An arginine on a helix, flanked by a leucine and a loop histidine, sets a positive charge in the middle of this binding site. It belongs to the target, a class I SAM-dependent methyltransferase, or possibly one domain of it.

Target sequence: MTKDWLDWHRDYDRPDSALSRRLVEVRRLIVEALDTAPPGPLRAISLCAGQGRDLVPVLAAHPRGGEVTARLVELDPRNTEVARRAVAEAGLTGVEVVTDDAAVTDRYADLAPADLVLACGVFGNISDEDIRSTVRHCASLCATGGTVLWTRHRREPDLVPAICDWFAEEGFEPVAVSSPADGVGVGAHRFTGPPRPLARGARMFEFVGYDEVERR

Starting design, a 92-residue minibinder: GISLDEFLEAAKEAFEEFFKELEDLKKNVIIDDMFLMFEDFLNVVYEEFEKQGFAKIATREDFKELAQKAPDNPEEIKKAFEEFLEKIRKKA

Here is the predicted structure of the unmutated complex.
Amino acid sequence: MTKDWLDWHRDYDRPDSALSRRLVEVRRLIVEALDTAPPGPLRAISLCAGQGRDLVPVLAAHPRGGEVTARLVELDPRNTEVARRAVAEAGLTGVEVVTDDAAVTDRYADLAPADLVLACGVFGNISDEDIRSTVRHCASLCATGGTVLWTRHRREPDLVPAICDWFAEEGFEPVAVSSPADGVGVGAHRFTGPPRPLARGARMFEFVGYDEVERR
Amino acid sequence: GISLDEFLEAAKEAFEEFFKELEDLKKNVIIDDMFLMFEDFLNVVYEEFEKQGFAKIATREDFKELAQKAPDNPEEIKKAFEEFLEKIRKKA
């Protein structure tokens, strides 16, 4: 008989998995950003939001959730269908889910600068140059005093320290950065620079899809 | 307990189930998630490897290194894992 450890895949929602730990940490940092944000209405942007598993449950449960106007942009309509259902079920009337290309700055022109910007599940899926480009654009997406959250795997070479340096170059101060021992890269940075206008019609990044990886 | 050969065969079988899960997600898979899933899989394998008494053959750091140097596509991840298991078998 195979040992119990062989059925780990049936228990995909295990709290000790890297995906679960990443989600828990991202949600915790969203809560902290909402807790520390100034009183009054808040704006949030989620790049490549997927099903909104990070932001939507936090807004549903948080006392300030109803003060947030948010836009979740996600390319896959299967994901946005799930996200929209979750938003409706939570009664989050200030949250909009858009099926579109999250890489284009025009998607965010009427919400930038935002108090919270999520780039979760983005930096592991784009080139190093595009990570740096997106970090530059985050300074225009994020309001002074606002927070940017991001995630990335730590496969060698571990780019997390470089990403932190790039945020610092653009006027961000670190709030929290996961350690290498955590196995996942999660970072939160507060924008302390002067407001920057958002470039219109700019493309921040392009996804390196599985098919493109296969061709290399 | 079980023998090393029995363990390694069980690990290969577990990897095939992991690979099926990865392929089921792959149609919409973000490369980021693939690396995190492989890391989780290797942590599970190592914890049992150590429990069965094989830690003198390969260490947690050996498994961590495999995860950290993982190739960026599933077929190469499979090859890397199989080569890693063969290396363990030769060291025993």

Every structure here is predicted, and every effect comes from a computed assessment of the interface, not from a measurement. Each step mutates the working design, the best one so far.

Q: What does D32N/F35Y/D72W do to the starting design? On binder helix 2, Asp32 forms a salt bridge with target Arg22 and hydrogen bonds with Asn125 and His153, while Phe35 rests against target His153 and Arg155. Binder loop residue Asp72 grazes target Arg155 and Val213.

A: Predicted binding is weaker, and the mutations are dropped. The variant has no reliable placement on the target. Removing the charge opposite Arg22 is a plausible cause, but the three changes cannot be separated.

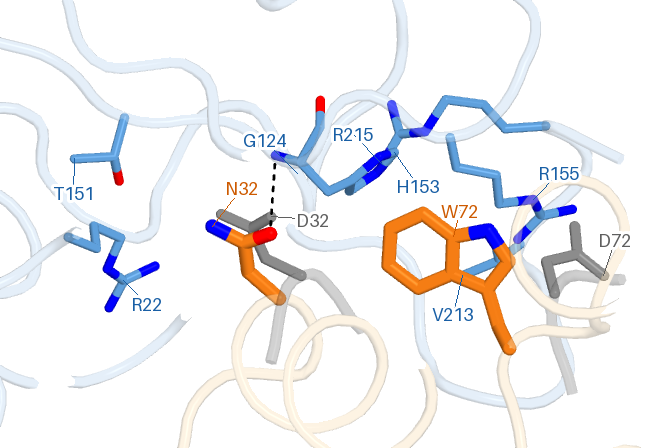
D32N and D72W, old side chains gray and new ones orange, with target residues including Arg22, His153 and Arg155 in blue. Here and below, any dashes link polar atoms that lie close in one sampled model; only those that persist from model to model count as bonds in the text.

Q: How does I30T/I31V/E48G fare? Binder loop residue Ile30 brushes target Gly121 and Asn125. On binder helix 2, Ile31 hydrogen bonds through its backbone to target Asn125, and Glu48 lies against target Trp5.

A: It ranks lower, so the starting design stays. The pose is too uncertain to read contacts from. Glycine may loosen the helix, or the smaller side chains may give up useful packing.

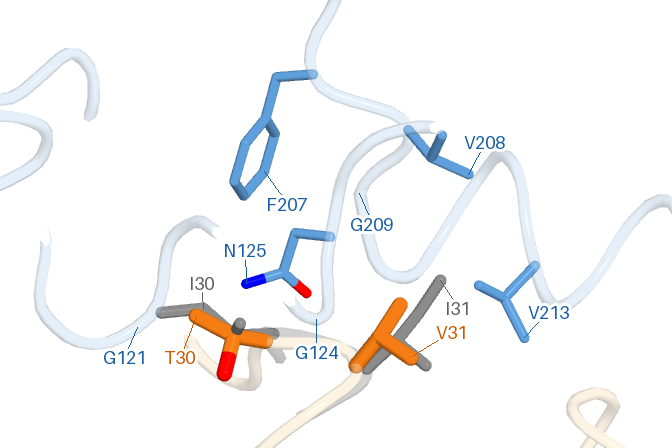
I31V and I30T near target Gly121, Asn125, Phe207 and Val208.

Q: Binder Met37, on helix 2, leans on target Leu19. What follows from M37K?

A: The modelled interaction gets stronger, and M37K enters the working design. Lysine keeps the Leu19 contact and adds a salt bridge to target Asp13, so its long hydrocarbon stem and charged tip probably both suit this spot. Other contacts shift too: binder Glu47 pairs with target Arg14 and binder Phe41 meets target His9, while the losses include binder Asn28's hydrogen bond to target Arg78.

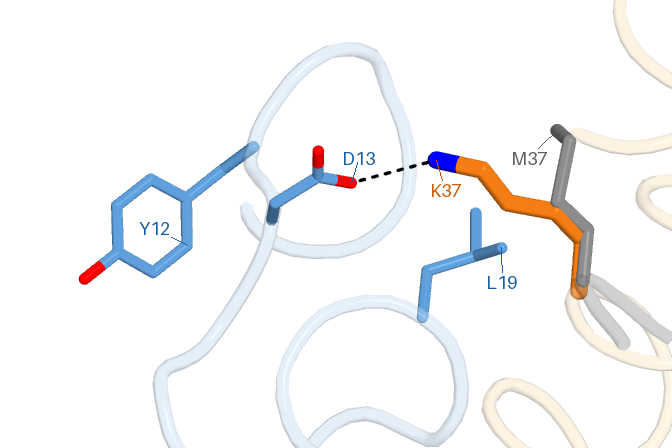
M37K with target Tyr12, Asp13 and Leu19.

Q: On binder helix 1, Lys26 lies against target Tyr210. Does K26Y change anything?

A: Predicted binding is essentially unchanged, and the mutation is set aside. The tyrosine finds no lasting partner, which suggests that the Tyr210 contact contributes little.

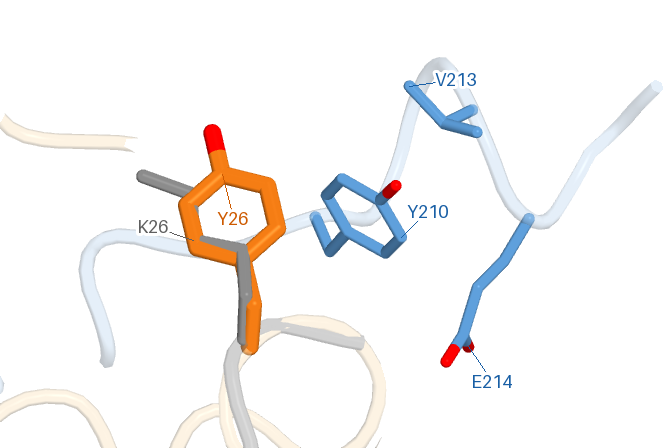
K26Y with target Tyr210, Val213 and Glu214.

Q: Binder Leu36, on helix 2, nestles among target Ala18, Leu19, His153 and Val184. What about L36I?

A: The variant ranks about level, so leucine stays. Isoleucine reaches the same residues, and this largely nonpolar patch seems to accept either shape.

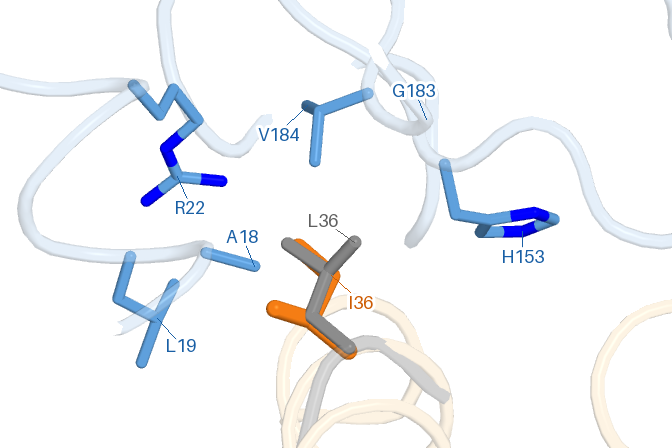
L36I among target Ala18, Leu19, His153 and Val184.

Q: What comes of A10Y/F18H/K26I, all on binder helix 1? Ala10 and Phe18 only skim target Leu6 and His9, respectively, and Lys26 contacts target Tyr210.

A: Predicted affinity is lower, and none is kept. Binder Tyr10 meets target Met1 and Trp5, binder Ile26 meets target Tyr210 and Val213, and binder His18 grazes target Tyr12. Added contacts evidently need not help. The salt bridge from binder Glu47 to target Arg14 disappears, but it also does so harmlessly with L36I, leaving the decline unexplained.

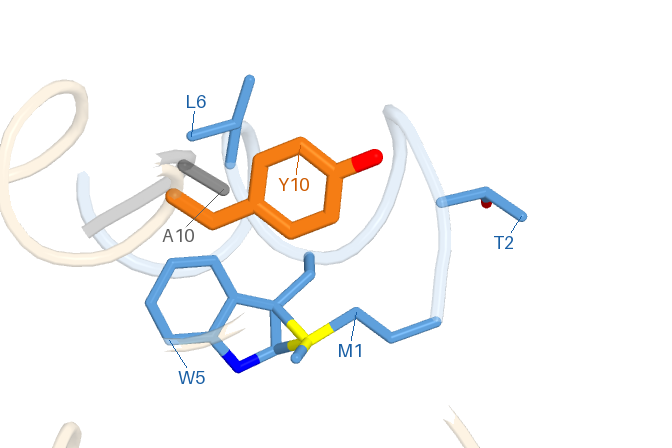
A10Y with target Met1, Thr2, Trp5 and Leu6.

Q: Binder Phe19, on helix 1, has no consistent contact with the target. How does F19K rank?

A: It ranks about the same and is not adopted. Lysine finds no target partner either, as expected for a position away from the interface.

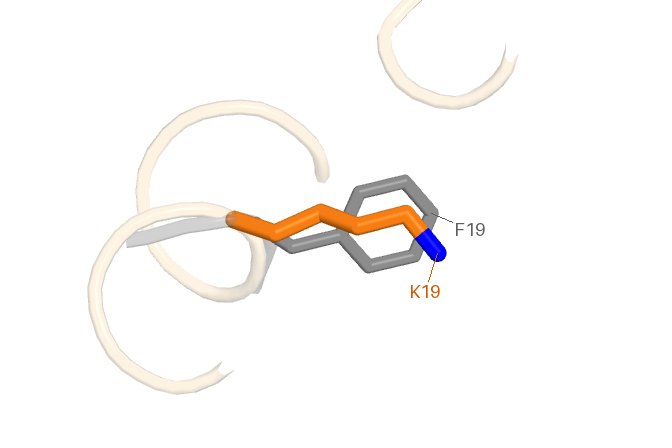
F19K, with no target residue near enough to draw.

Q: What happens with K37E/V44I/A70H? On binder helix 2, Lys37 contacts target Asp13 and Leu19, and Val44 sits against target Trp8 and Arg14. Binder loop residue Ala70 hydrogen bonds through its backbone to target Arg155.

A: Predicted binding is greatly reduced, and the working design stands. No dependable pose emerges. Glutamate at position 37 would face the like charge of Asp13, a likely penalty, though the bulkier residues at 44 and 70 may share the blame.

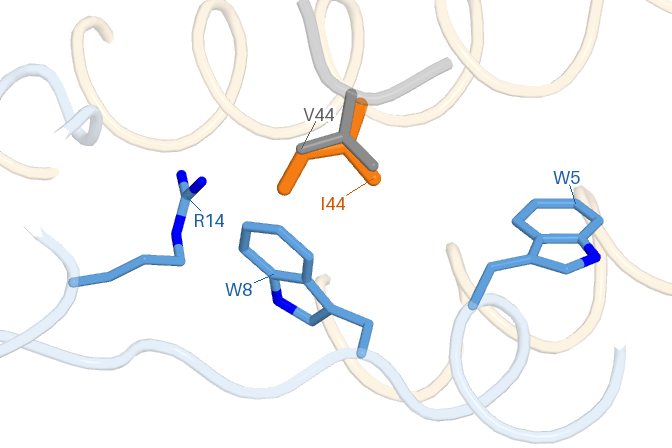
V44I with target Trp5, Trp8 and Arg14.

Q: Binder Asp33, on helix 2, touches target Leu19 and forms a salt bridge with Arg22. What is the effect of D33A?

A: The modelled interaction holds roughly steady, and aspartate is retained. Alanine loses the salt bridge and only just reaches Leu19. This charge appears dispensable, perhaps because binder Asp32 already pairs with the same arginine.

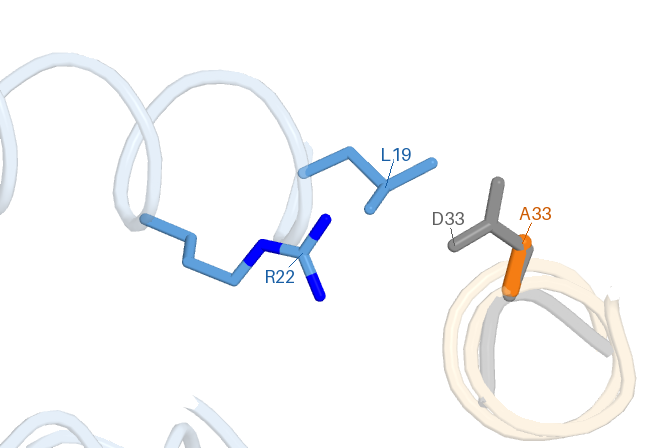
D33A with target Leu19 and Arg22.

Q: Binder Phe35, on helix 2, rests against target His153 and Arg155. How does F35W compare?

A: The modelled interaction gets weaker, so phenylalanine remains. Tryptophan touches the same pair, but binder Leu36 loses target His153 and binder Gln68 loses its packing against target Glu156. The larger ring may push its neighbours out of place.

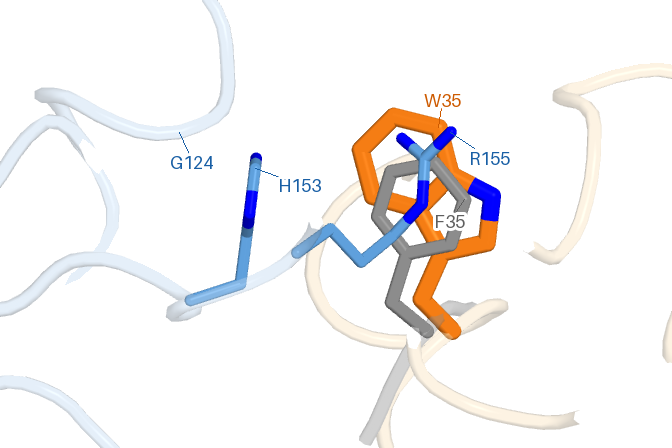
F35W with target Gly124, His153 and Arg155.

Q: Farther along binder helix 2, Glu48 lies against target Trp5. What does E48D bring?

A: Predicted affinity is much the same, and the mutation is left out. The shorter acid touches target Trp8 instead, apparently an even trade.

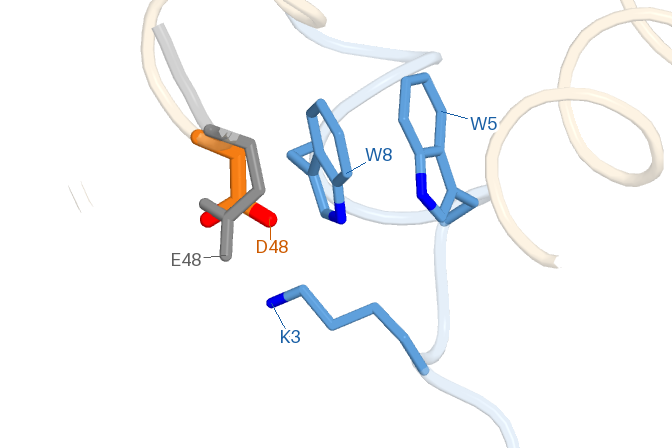
E48D with target Lys3, Trp5 and Trp8.

Q: Where does K26Y/I30N/L36I land? Binder Lys26 contacts target Tyr210, binder loop residue Ile30 brushes target Asn125, and binder Leu36 occupies the patch around target Leu19 and Val184.

A: It ranks higher, and all three join M37K in the working design. Tyr26 has no lasting contact, Asn30 still only brushes Asn125, and Ile36 keeps leucine's partners, while binder Glu17 newly meets target Lys3. K26Y and L36I are each neutral alone, which points to I30N or to the combination. Asparagine may suit the loop's shape, but the contacts offer no clear explanation.

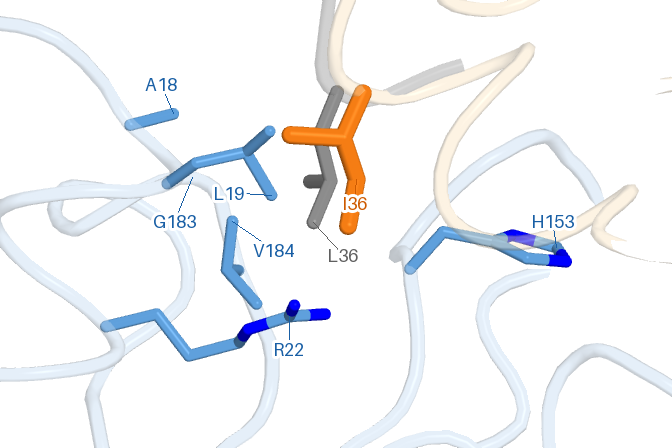
L36I with target Ala18, Leu19, Arg22, His153 and Val184.

Q: Binder Ile31 begins helix 2 and hydrogen bonds through its backbone to target Asn125. What does I31R do?

A: Predicted binding is effectively unchanged, and isoleucine stays. Arginine makes the same bond, presumably because a main-chain contact depends little on the side chain.

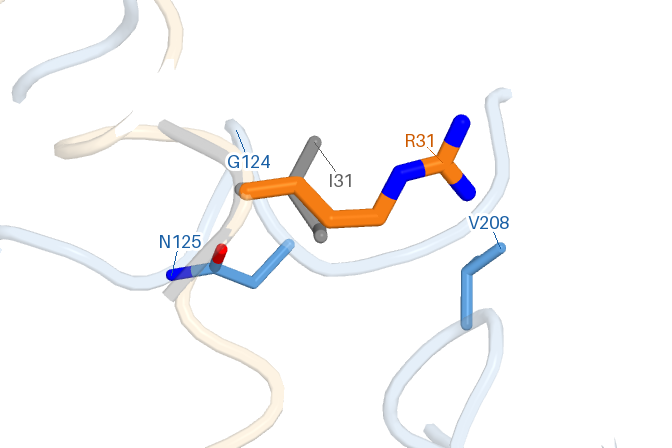
I31R with target Gly124, Asn125 and Val208.

Q: On binder helix 3, Lys69 leans on target Glu156. How does K69H turn out?

A: The ranking hardly moves, and the mutation is passed over. Histidine also leans on Glu156, suggesting that a full positive charge is unnecessary here.

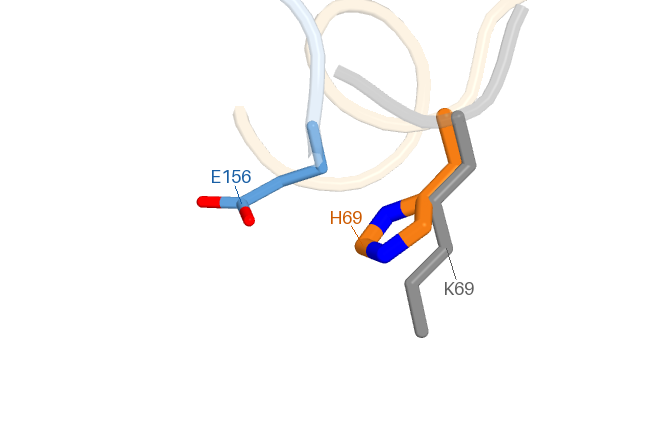
K69H beside target Glu156.

Q: Binder Glu17, on helix 1, touches target Lys3. What results from E17Q?

A: Predicted affinity stays about where it is, and the working design keeps glutamate. Glutamine loses the Lys3 contact, so that contact is unlikely to explain the gain from K26Y/I30N/L36I.

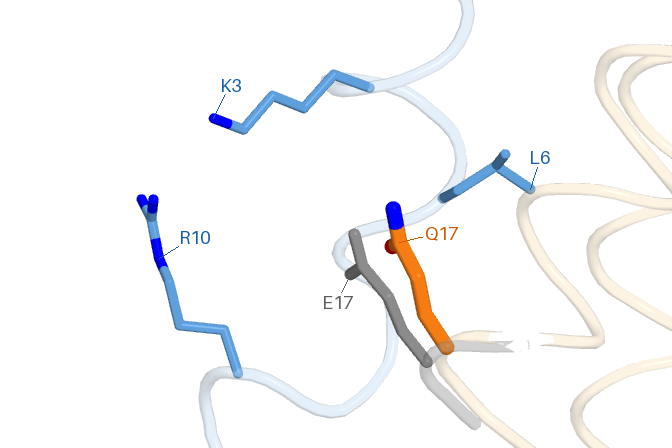
E17Q with target Lys3, Leu6 and Arg10.

Q: How does A10N/V29P/D33Q fare? Ala10 on binder helix 1 skims target Thr2 and Trp5, binder loop residue Val29 lies against target Phe207 and Gly209, and Asp33 on binder helix 2 pairs with target Arg22.

A: Predicted binding is improved, and all three are kept. Asn10 grazes Trp5, Pro29 holds on to Phe207, and Gln33 trades the salt bridge for contact with target Leu19. Binder Asn30 now hydrogen bonds to target Asn125. Proline may stiffen the loop in a shape that favors this bond, although the step isolates no single mutation.

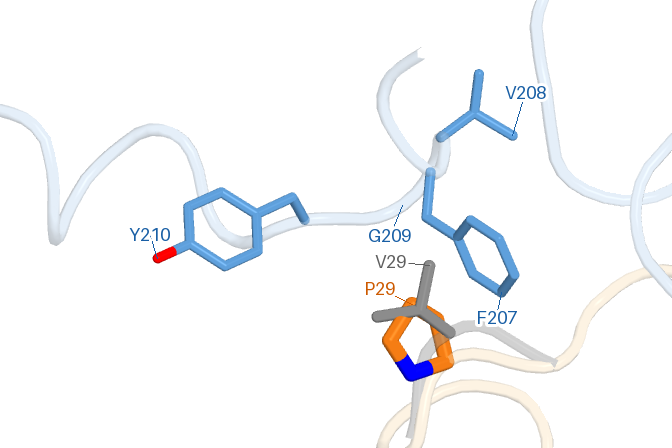
V29P with target Phe207, Val208, Gly209 and Tyr210.

This working design is the best overall. It carries A10N/K26Y/V29P/I30N/D33Q/L36I/M37K, ranks far higher than the start, and has a confidently predicted interface.

Final sequence: GISLDEFLENAKEAFEEFFKELEDLYKNPNIDQMFIKFEDFLNVVYEEFEKQGFAKIATREDFKELAQKAPDNPEEIKKAFEEFLEKIRKKA

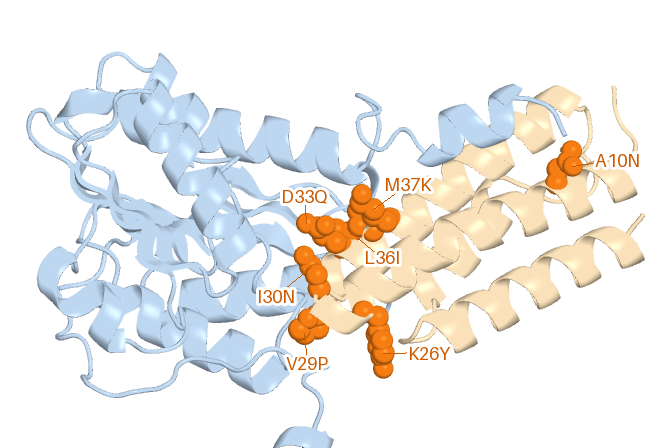
The whole final complex, with the target pale blue, the binder pale orange and the side chains that differ from the start as orange spheres.

The predictions favor an interface carried by binder helix 2 and the loop before it. At its centre they favor an acid at position 32 facing target Arg22, phenylalanine at 35 against target His153 and Arg155, and leucine or isoleucine at 36 in the patch around target Leu19. Lysine at 37 is the one gain traced to a single mutation, although in the final model it keeps its Leu19 contact without the salt bridge to target Asp13. Position 33 needs no charge.

In the loop, the best design sets proline at 29 against target Phe207 and asparagine at 30 beside target Asn125, both supported only as parts of combinations. Backbone hydrogen bonds from binder positions 31, 68 and 70 add to the interface, while positions 17, 19, 26, 48 and 69 tolerate the single mutations tried.

The predictions argue against tryptophan at 35. Less certainly, because these changes come in groups, they also argue against an acid at 37, a neutral residue at 32 and glycine at 48.